# Editing a Minibinder Against a Brassica Zinc-Binding Domain Protein

The target was a reverse transcriptase zinc-binding domain-containing protein from Brassica, possibly a single domain of it: MPGGSASKAYSTKAVYNLLRMHHQQVPWFKEIWFANGIPRHKFLAWLFVLDRCPTKNRMVEWGVDTDPVCILCNSGIESRDHLYYSCSYTWEIWKTVAARSGFSSPRDWNEVLTALNRLKSPTPTRLLTLLAWQASIYCTWAERNGRLHRSQFRIPSAITKDIDKLIRLKIAAIRLDNPRLASELYQAWVR

The starting binder was a 64-residue miniprotein: EETLLEIFNRAFDVLIENADESPEELEDILEEKLRELGVPPENAKKVMEFLSELIEELEEFKRR

Co-folded model of the target and the binder:
């Protein structure tokens, strides 16, 4: 008996919970929930860990008629693993900012997660690396959407400057409550 | 005219940019954005179902 009466439809929450349980097999990640993170950067990174962001490959799977090629590098299919960091555009940015934080990053998404998990903790350089990682995800996604919606194209060094600004602003915010940590982060970032 | 790809991505970015708002405010903001874009009702429903799932995830995320 189908559909029964009109009020018998599945709720959005019931469908969400079923889908979340199916995809939510990823263990707790300390690389997402750490003190002094930037909330919207953390949430976006978490959605990429869950692979729930609207990348072109996922949109095509949902039946959206679009060219799946990455708009940042114009090569390869835009997936989470491509954006972070098989894509030459995003890799150029991330390898630069990762090195600045003292982290020699692998390129493959899963290898990056493993390498971040192995960082020695607690250290100011670990916090700096995690901030830079999440900022690279956020700022690269913003550039991708800027290309999609406004046809505005910025070179990798412009994105790197955006990340530098975000990190400096975050260090300044940390200084209000923990001046010693902020000084250690600043020295590590500018050297 | 916005493509469906662009509509999903604009709405997603609005959610991320407004993540500090309550779920009710987020839904209002997102519905207004879809209306501004002239999204057909069946597409708007699909987009809002996707976004509602993410709003639930955001509320779980905030509790941690």
């Amino acid at each position: 008996m189908p559909g029964g009466s009109a009020s018998k439809a599945y709720s959005t929450k019931a469908v969400y919970n079923l889908l979340r349980m199916h995809h939510q097999q990823v263990p707790w990640f300390k690389e997402i929930w750490f003190a002094n993170g930037i909330p919207r950067h953390k949430f976006l990174a978490w959605l990429f860990v869950l692979d729930r962001c609207p990348t072109k490959n996922r949109m095509v799977e949902w039946g959206v008629d679009t060219d799946p090629v990455c708009i940042l590098c114009n090569s390869g299919i835009e997936s989470r693993d491509h954006l972070y960091y098989s894509c030459s555009y995003t890799w150029e940015i991330w390898k630069t900012v990762a090195a600045r934080s003292g982290f020699s990053s692998p390129r493959d998404w899963n290898e990056v997660l493993t390498a971040l998990n192995r960082l020695k903790s607690p250290t100011p350089t670990r916090l700096l690396t995690l901030l830079a990682w999440q900022a690279s995800i956020y700022c690269t996604w913003a550039e991708r959407n800027g290309r999609l919606h406004r046809s505005q194209f910025r070179i990798p060094s412009a994105i790197t400057k955006d990340i530098d600004k975000l990190i400096r602003l975050k260090i300044a915010a940390i200084r209000l409550d923990n001046p010693r940590l902020a000084s250690e982060l600043y020295q590590a970032w500018v050297r | 005219e916005e493509t469906l790809l662009e509509i999903f991505n604009r709405a997603f970015d609005v959610l991320i940019e407004n993540a500090d708002e309550s779920p009710e405010e987020l839904e209002d903001i997102l519905e207004e954005k879809l209306r501004e874009l002239g999204v057909p009702p069946e597409n708007a429903k699909k987009v809002m179902e996707f976004l509602s799932e993410l709003i639930e995830e955001l509320e779980e995320f905030k509790r941690r």

The site was mostly helical. The binder's first helix ran from target Met59 past Pro54 to Trp141 and His149, while its third helix lay along target Trp62, Arg52, Trp46 and Phe43. All structures were computer models, and all binding outcomes were predictions drawn from them rather than measurements. In each round, a script edited the running best, which was replaced only when a variant outperformed it.

## The surface around target Pro54 and Phe43

Round 1 changed phenylalanine 8 to arginine and leucine 58 to glutamine. Phe8 had rested against target Met59 and Trp62, and Leu58 against target Phe43. The pair was predicted to diminish binding greatly. The variant could not be placed reliably on the target, so its contacts were unknown. Putting charged and polar groups against nonpolar surfaces was a plausible cause, though the two edits could not be separated.

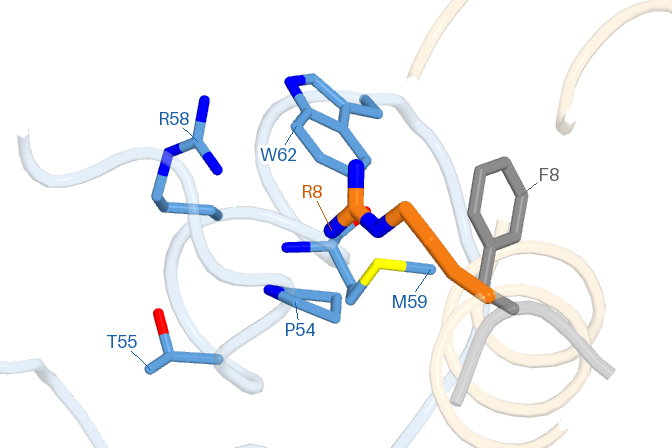
Phenylalanine 8 to arginine, overlaid on the earlier pose near target Met59 and Trp62, with the old side chain gray, the new one orange and target residues blue. Here and below, any dashes link polar atoms that lie close in one sampled model; the text counts only contacts that most of the models share.

Round 2 changed phenylalanine 12 to tyrosine and glutamate 53 to tryptophan. Phe12 had sat among target Leu44, Leu47, Cys53, Pro54 and Trp141, and Glu53 had formed a salt bridge with target Arg52. A large drop in binding was predicted. Tyr12 hydrogen-bonded to the Arg52 backbone but left Leu44 and Trp141, Trp53 leaned on Arg52, and the whole binder shifted. The added hydroxyl may have fitted poorly in this largely nonpolar pocket.

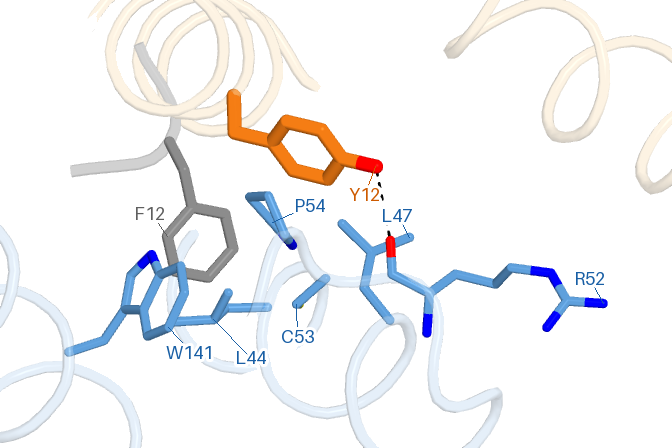
Phenylalanine 12 to tyrosine, with target Leu44, Arg52, Pro54 and Trp141.

In round 3, the edits were phenylalanine 8 to tyrosine, glutamate 49 to tyrosine and phenylalanine 50 to glutamine. Phe8 had touched target Met59 and Trp62, Phe50 had covered target Pro54 and Trp62, and Glu49 had lacked a steady partner. Together they were predicted to diminish binding. Tyr8 kept its neighbors and added Pro54, Tyr49 remained unengaged, and Gln50 retained only Trp62. Losing the ring at position 50 was one possible cost.

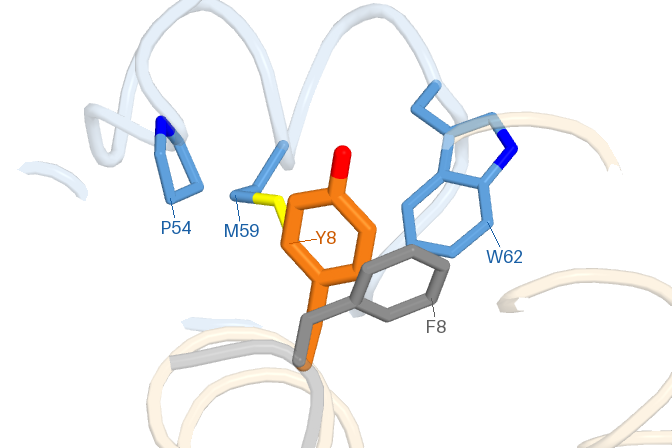
Phenylalanine 8 to tyrosine, with target Pro54, Met59 and Trp62.

## The surface around target Trp46 and Arg52

Round 4 changed glutamate 57 to aspartate and glutamate 60 to isoleucine. Glu57 had hydrogen-bonded to target Tyr16 and Trp46, touched Leu50 and formed a salt bridge with Arg52; Glu60 had lain against target Arg20. These edits were predicted to boost binding, and both entered the running best. Asp57 preserved the salt bridge and Leu50 contact, with its backbone hydrogen-bonded to Trp46, while Ile60 settled against Tyr16. Binder Ala19, Phe50 and Leu58 also gained nonpolar contacts, suggesting that this helix sat better with less charge.

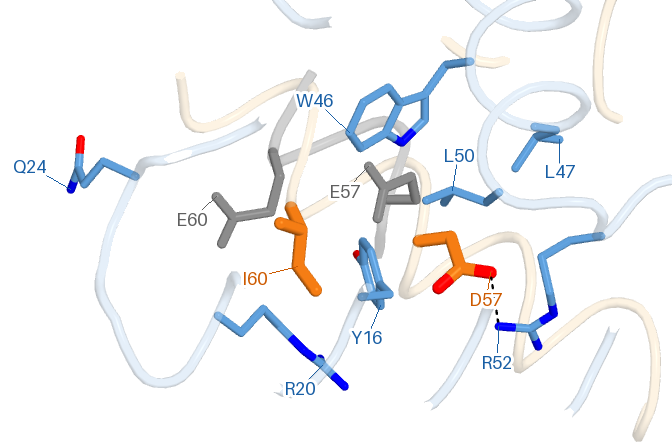
Glutamate 57 to aspartate and glutamate 60 to isoleucine, with target Tyr16, Arg20, Trp46 and Arg52.

Round 5 changed glutamate 6 to asparagine, beside target His149, and glutamate 53 to aspartate, at the salt bridge with target Arg52. The variant was predicted to diminish binding sharply. Asn6 still met His149, Asp53 only grazed Arg52, and binder Leu54 lost target Leu47. These modest changes did not explain so large an effect, although both new residues generally favor helices less than glutamate does.

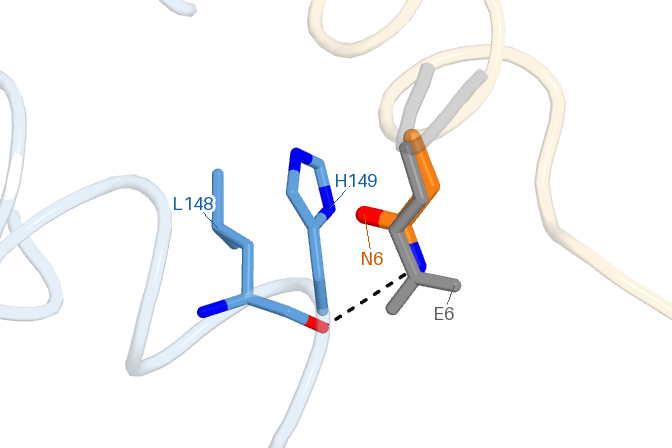
Glutamate 6 to asparagine, with target Leu148 and His149.

Round 6 combined phenylalanine 12 to tryptophan, glutamate 49 to aspartate and aspartate 57 to phenylalanine. Phe12 had occupied the pocket by target Trp141, Glu49 had touched target Trp62, and Asp57 had engaged target Trp46, Leu50 and Arg52. Predicted binding fell steeply. Phe57 spread across target Thr12, Val15, Trp46, Leu47, Leu50 and Arg52, but Trp12 lost Trp141 and Asp49 scarcely reached Trp62. Binder Ile16, Leu58 and Phe61 also lost contacts, perhaps because the larger ring at position 12 disturbed the fit.

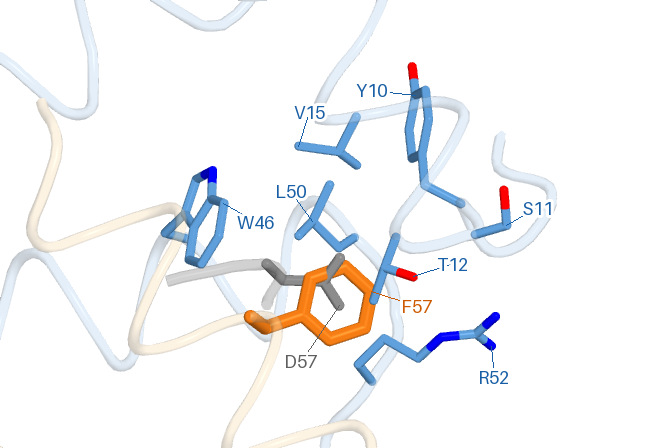
Aspartate 57 to phenylalanine, with target Thr12, Val15, Trp46 and Arg52.

Round 7 changed phenylalanine 50 to tyrosine and glutamate 56 to alanine. Phe50 had contacted target Pro54, Met59 and Trp62, whereas Glu56 had held no lasting contact. Binding was predicted to stay about the same. Tyr50 kept Pro54 and Trp62 and exchanged Met59 for a hydrogen bond to the target Arg52 backbone; Ala56 brushed target Tyr16. Retaining the ring probably preserved most of the packing.

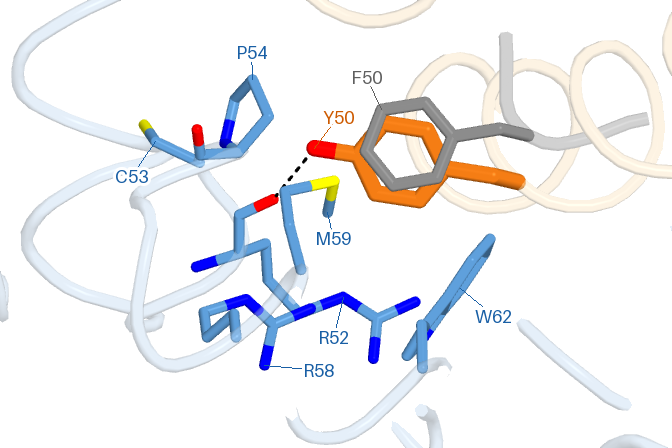
Phenylalanine 50 to tyrosine, with target Arg52, Pro54, Met59 and Trp62.

Round 8 brought arginine 10 to isoleucine, alanine 19 to methionine and aspartate 57 to leucine. Arg10 had touched target His149, the loop residue Ala19 had touched target Phe43, and Asp57 had paired with target Arg52 beside Trp46 and Leu50. The combination was predicted to boost binding, and all three edits were carried forward.

Ile10 stayed on His149, while Met19 extended over target Pro39, Arg40 and Phe43. Leu57 gave up the salt bridge but nestled among target Thr12, Val15, Trp46, Leu47, Leu50 and Arg52. The backbones of binder Ile16 and Glu17 gained hydrogen bonds to Arg40. Broader nonpolar burial probably outweighed the lost charge pair and a few lost contacts with target Leu44 and Leu47, though no single edit could be credited.

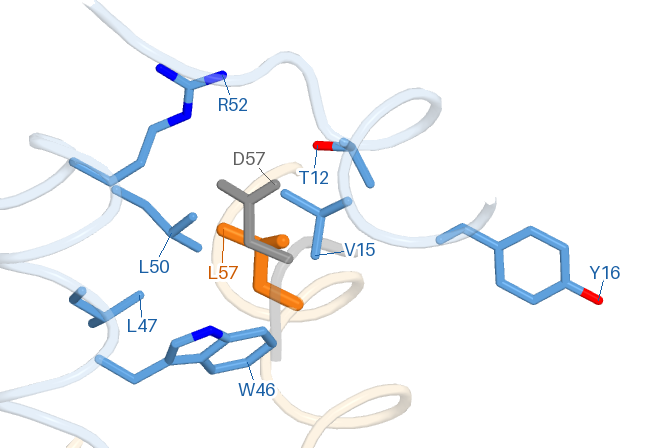
Aspartate 57 to leucine, with target Val15, Trp46, Leu47, Leu50 and Arg52.

## The surface around target Met59 and Trp62

Round 9 changed leucine 5 to phenylalanine, phenylalanine 50 to tyrosine and glutamate 53 to arginine. Leu5 had lain among target Lys56, Met59, Thr66 and Leu148, Phe50 on target Pro54, Met59 and Trp62, and Glu53 opposite target Arg52. Little change in binding was predicted. Phe5 kept the same neighbors, Tyr50 held Trp62 and hydrogen-bonded to the Arg52 backbone, and Arg53 met target Pro2. The salt bridge appeared dispensable in this setting.

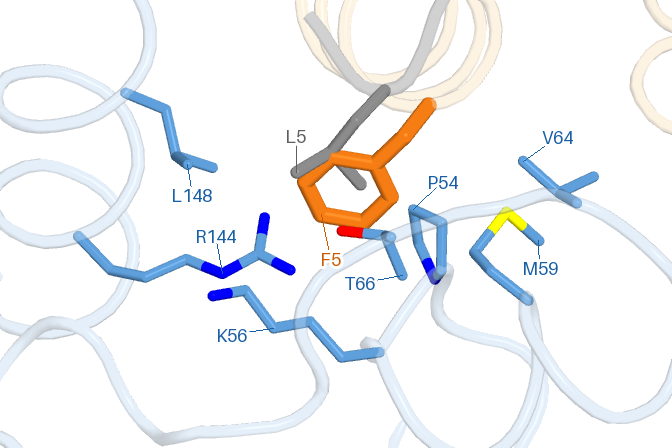
Leucine 5 to phenylalanine, with target Lys56, Met59, Thr66 and Leu148.

Round 10 changed glutamate 49 to aspartate and glutamate 53 to glutamine. Glu49 had only skimmed target Trp62, and Glu53 had paired with target Arg52. Predicted binding held roughly level. Asp49 remained marginal, while Gln53 hydrogen-bonded to Arg52 and touched Trp62. A neutral side chain of the same length seemed an adequate substitute.

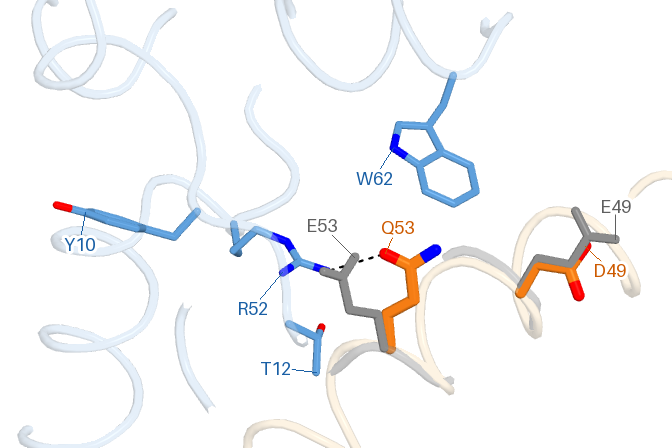
Glutamate 53 to glutamine and glutamate 49 to aspartate, with target Arg52 and Trp62.

Round 11 combined phenylalanine 12 to leucine, phenylalanine 50 to arginine and isoleucine 60 to glutamine. The phenylalanines had flanked target Pro54, one in the Trp141 pocket and the other by Met59 and Trp62; Ile60 had touched target Tyr16 and Trp46. This set was predicted to diminish binding greatly. Leu12 retained only Pro54 and Trp141, Arg50 only Trp62, and Gln60 made glancing contact with target Arg20 and Trp46. Nonpolar packing thinned at every edited position, so the cost may have been shared.

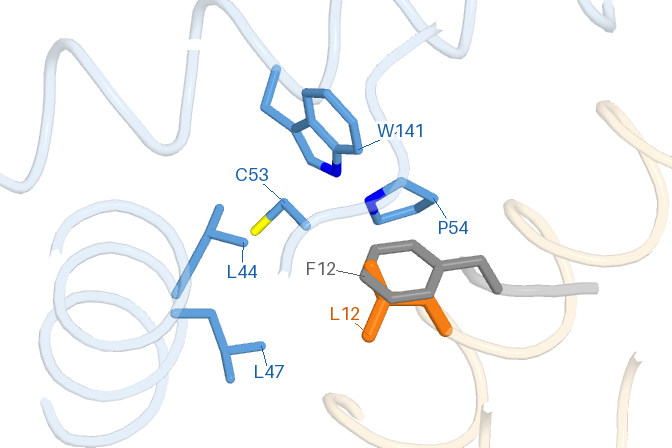
Phenylalanine 12 to leucine, with target Leu44, Leu47, Pro54 and Trp141.

Round 12 revisited leucine 5 to phenylalanine and glutamate 53 to arginine, this time leaving Phe50 intact. Leu5 had sat by target Met59 and Leu148, and Glu53 by target Arg52. Again, binding was predicted to be essentially unchanged. Phe5 reproduced the leucine's contacts, and Arg53 faintly touched target Ser5 and Ala6. The agreement with round 9 suggested that tyrosine and phenylalanine were nearly interchangeable at position 50.

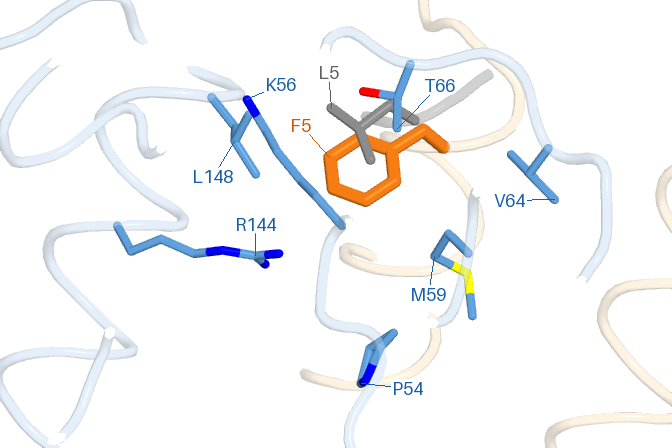
Leucine 5 to phenylalanine, with target Lys56, Met59, Thr66 and Leu148.

## The ends of the interface, at target Trp33 and His149

Round 13 changed leucine 4 to proline, leucine 58 to alanine and arginine 64 to tyrosine. The old residues had touched target Val64, Phe43, and Phe29 with Trp33, respectively. No clear change in binding was predicted. Pro4 scarcely met Val64, Ala58 still reached Phe43, and Tyr64 contacted target Leu19 and Trp33 while hydrogen-bonding to the Leu19 and Arg20 backbones. Either these positions were permissive, or gains offset losses.

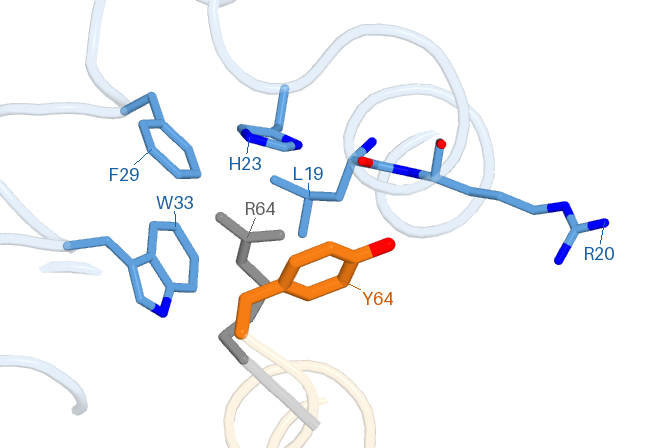
Arginine 64 to tyrosine, with target Leu19, Arg20, Phe29 and Trp33.

Round 14 changed glutamate 6 to glutamine and glutamate 53 to arginine, at residues that had faced target His149 and Arg52. The pair left predicted binding much as before. Gln6 kept His149 and added contact with target Leu148, including a hydrogen bond to its backbone; Arg53 lay against target Trp62. Neither negative charge seemed essential, so lost charge pairing was an unlikely explanation for round 5.

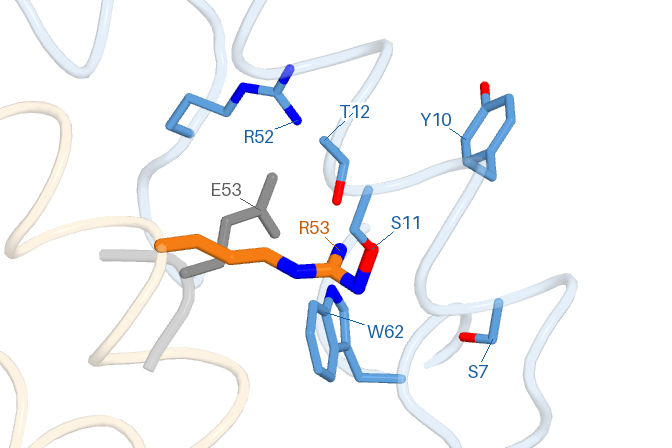
Glutamate 53 to arginine, with target Arg52 and Trp62.

In round 15, the edits were leucine 54 to phenylalanine, phenylalanine 61 to leucine and arginine 64 to glutamine. Leu54 had lightly touched target Phe43, Leu47 and Arg52. Phe61 had sat among target Trp33, Lys42, Phe43 and Trp46, and Arg64 by target Phe29 and Trp33. The variant was predicted to diminish binding. Phe54 pressed against Leu47 and Arg52, Leu61 kept the same partners, and Gln64 lost Phe29. The contacts offered no clear cause, though leucine may have filled that aromatic cluster less well.

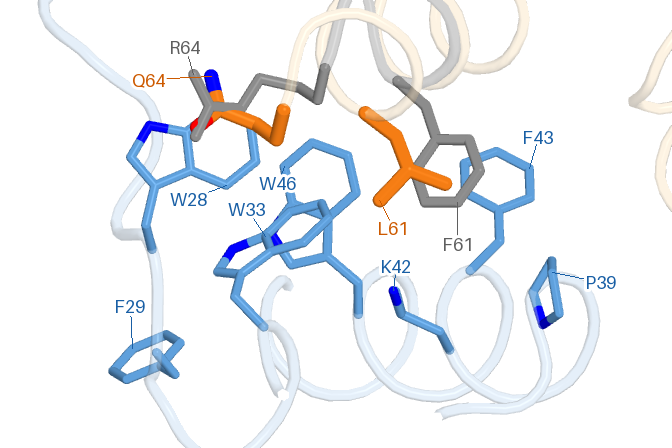
Phenylalanine 61 to leucine and arginine 64 to glutamine, with target Phe29, Trp33, Phe43 and Trp46.

## The pocket beside target Leu50 and the rim near Leu148

Round 16 changed asparagine 9 to histidine and leucine 57 to alanine. Asn9 had hydrogen-bonded to target Arg144 and the Pro54 backbone and touched Leu148; Leu57 had filled the pocket beside target Leu50. These edits were predicted to diminish binding. His9 preserved both hydrogen bonds, whereas Ala57 retained only target Trp46, and the binder's backbone bonds to target Arg40 disappeared. The emptied pocket was the likelier cause.

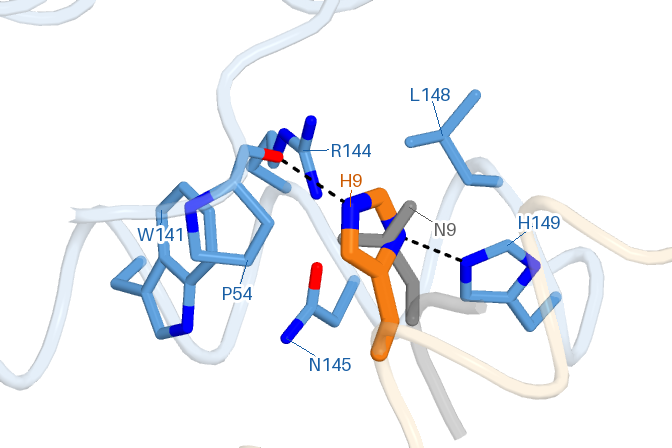
Asparagine 9 to histidine, with target Pro54, Arg144, Leu148 and His149.

Round 17 changed isoleucine 10 to arginine, next to target His149, and leucine 57 to phenylalanine, in the pocket beside target Leu50. Binding was predicted to remain similar. Both new residues kept their predecessors' partners. The pocket apparently accepted a ring, which pointed toward Trp12 as the problem in round 6 and suggested that Ile10 had contributed little in round 8.

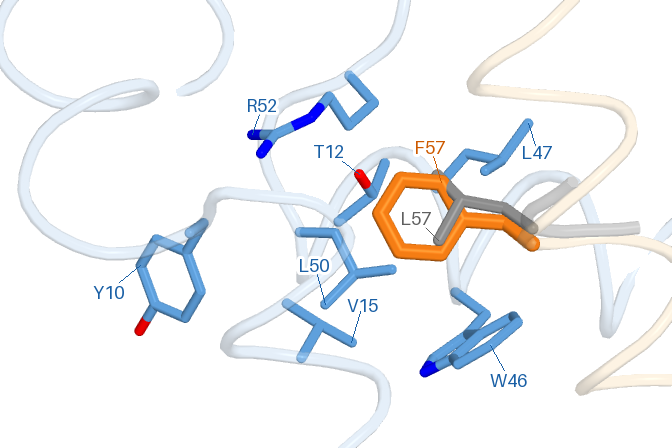
Leucine 57 to phenylalanine, with target Val15, Trp46, Leu47 and Leu50.

Round 18 combined leucine 5 to valine, leucine 57 to tyrosine and arginine 63 to valine. Leu5 had touched target Lys56, Met59, Thr66 and Leu148, Leu57 had spanned its pocket, and Arg63 had grazed target Tyr16. Predicted binding hardly moved. Val5 lost only Lys56, and Val63 found no stable partner. Tyr57 left target Thr12 and Val15 but kept Trp46, Leu47, Leu50 and Arg52, which may have been the more important part of the pocket.

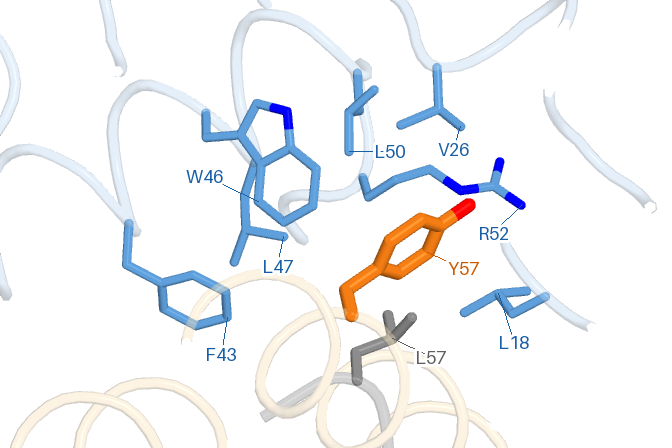
Leucine 57 to tyrosine, with target Trp46, Leu47, Leu50 and Arg52.

## What the target favored

The overall best design came from round 8: EETLLEIFNIAFDVLIENMDESPEELEDILEEKLRELGVPPENAKKVMEFLSELIELLEIFKRR

It differed from the start by Ile10, Met19, Leu57 and Ile60. It was predicted to boost binding greatly over the starting design, and its interface was modeled with confidence.

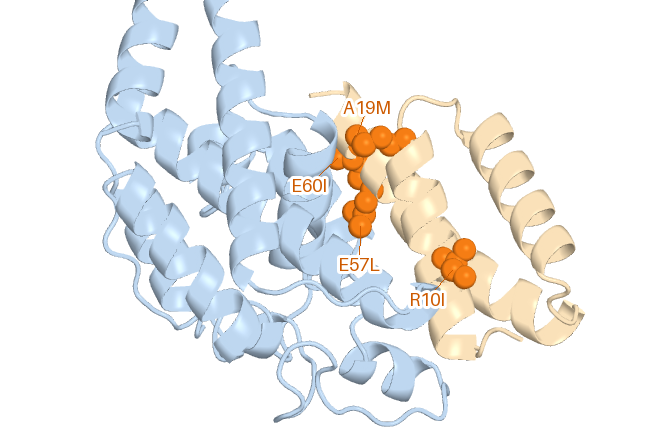
The final complex, with the target pale blue, the binder pale orange and side chains that differ from the start as orange spheres.

Although edits always came in combination, the predictions favored a broad nonpolar face on the binder. Position 12 appeared to need phenylalanine for the pocket between target Leu44, Pro54 and Trp141. Position 57 suited leucine or an aromatic ring beside target Trp46 and Leu50, and position 50 suited phenylalanine or tyrosine against target Trp62. The best design also kept Phe8 on target Met59 and Phe61 among the target aromatics near Trp33, and added Met19 over target Phe43 and Ile60 on target Tyr16. Binder Asn9 and Asp13 supplied hydrogen bonds to target Arg144 and Asn145.

Positions 5, 10, 49 and 53 allowed more variety, and salt bridges to target Arg52 seemed optional. The predictions argued against replacing Phe12, shrinking position 57 to alanine, putting strongly polar side chains at 8 or 50, and shortening the glutamates at 6 and 53 together.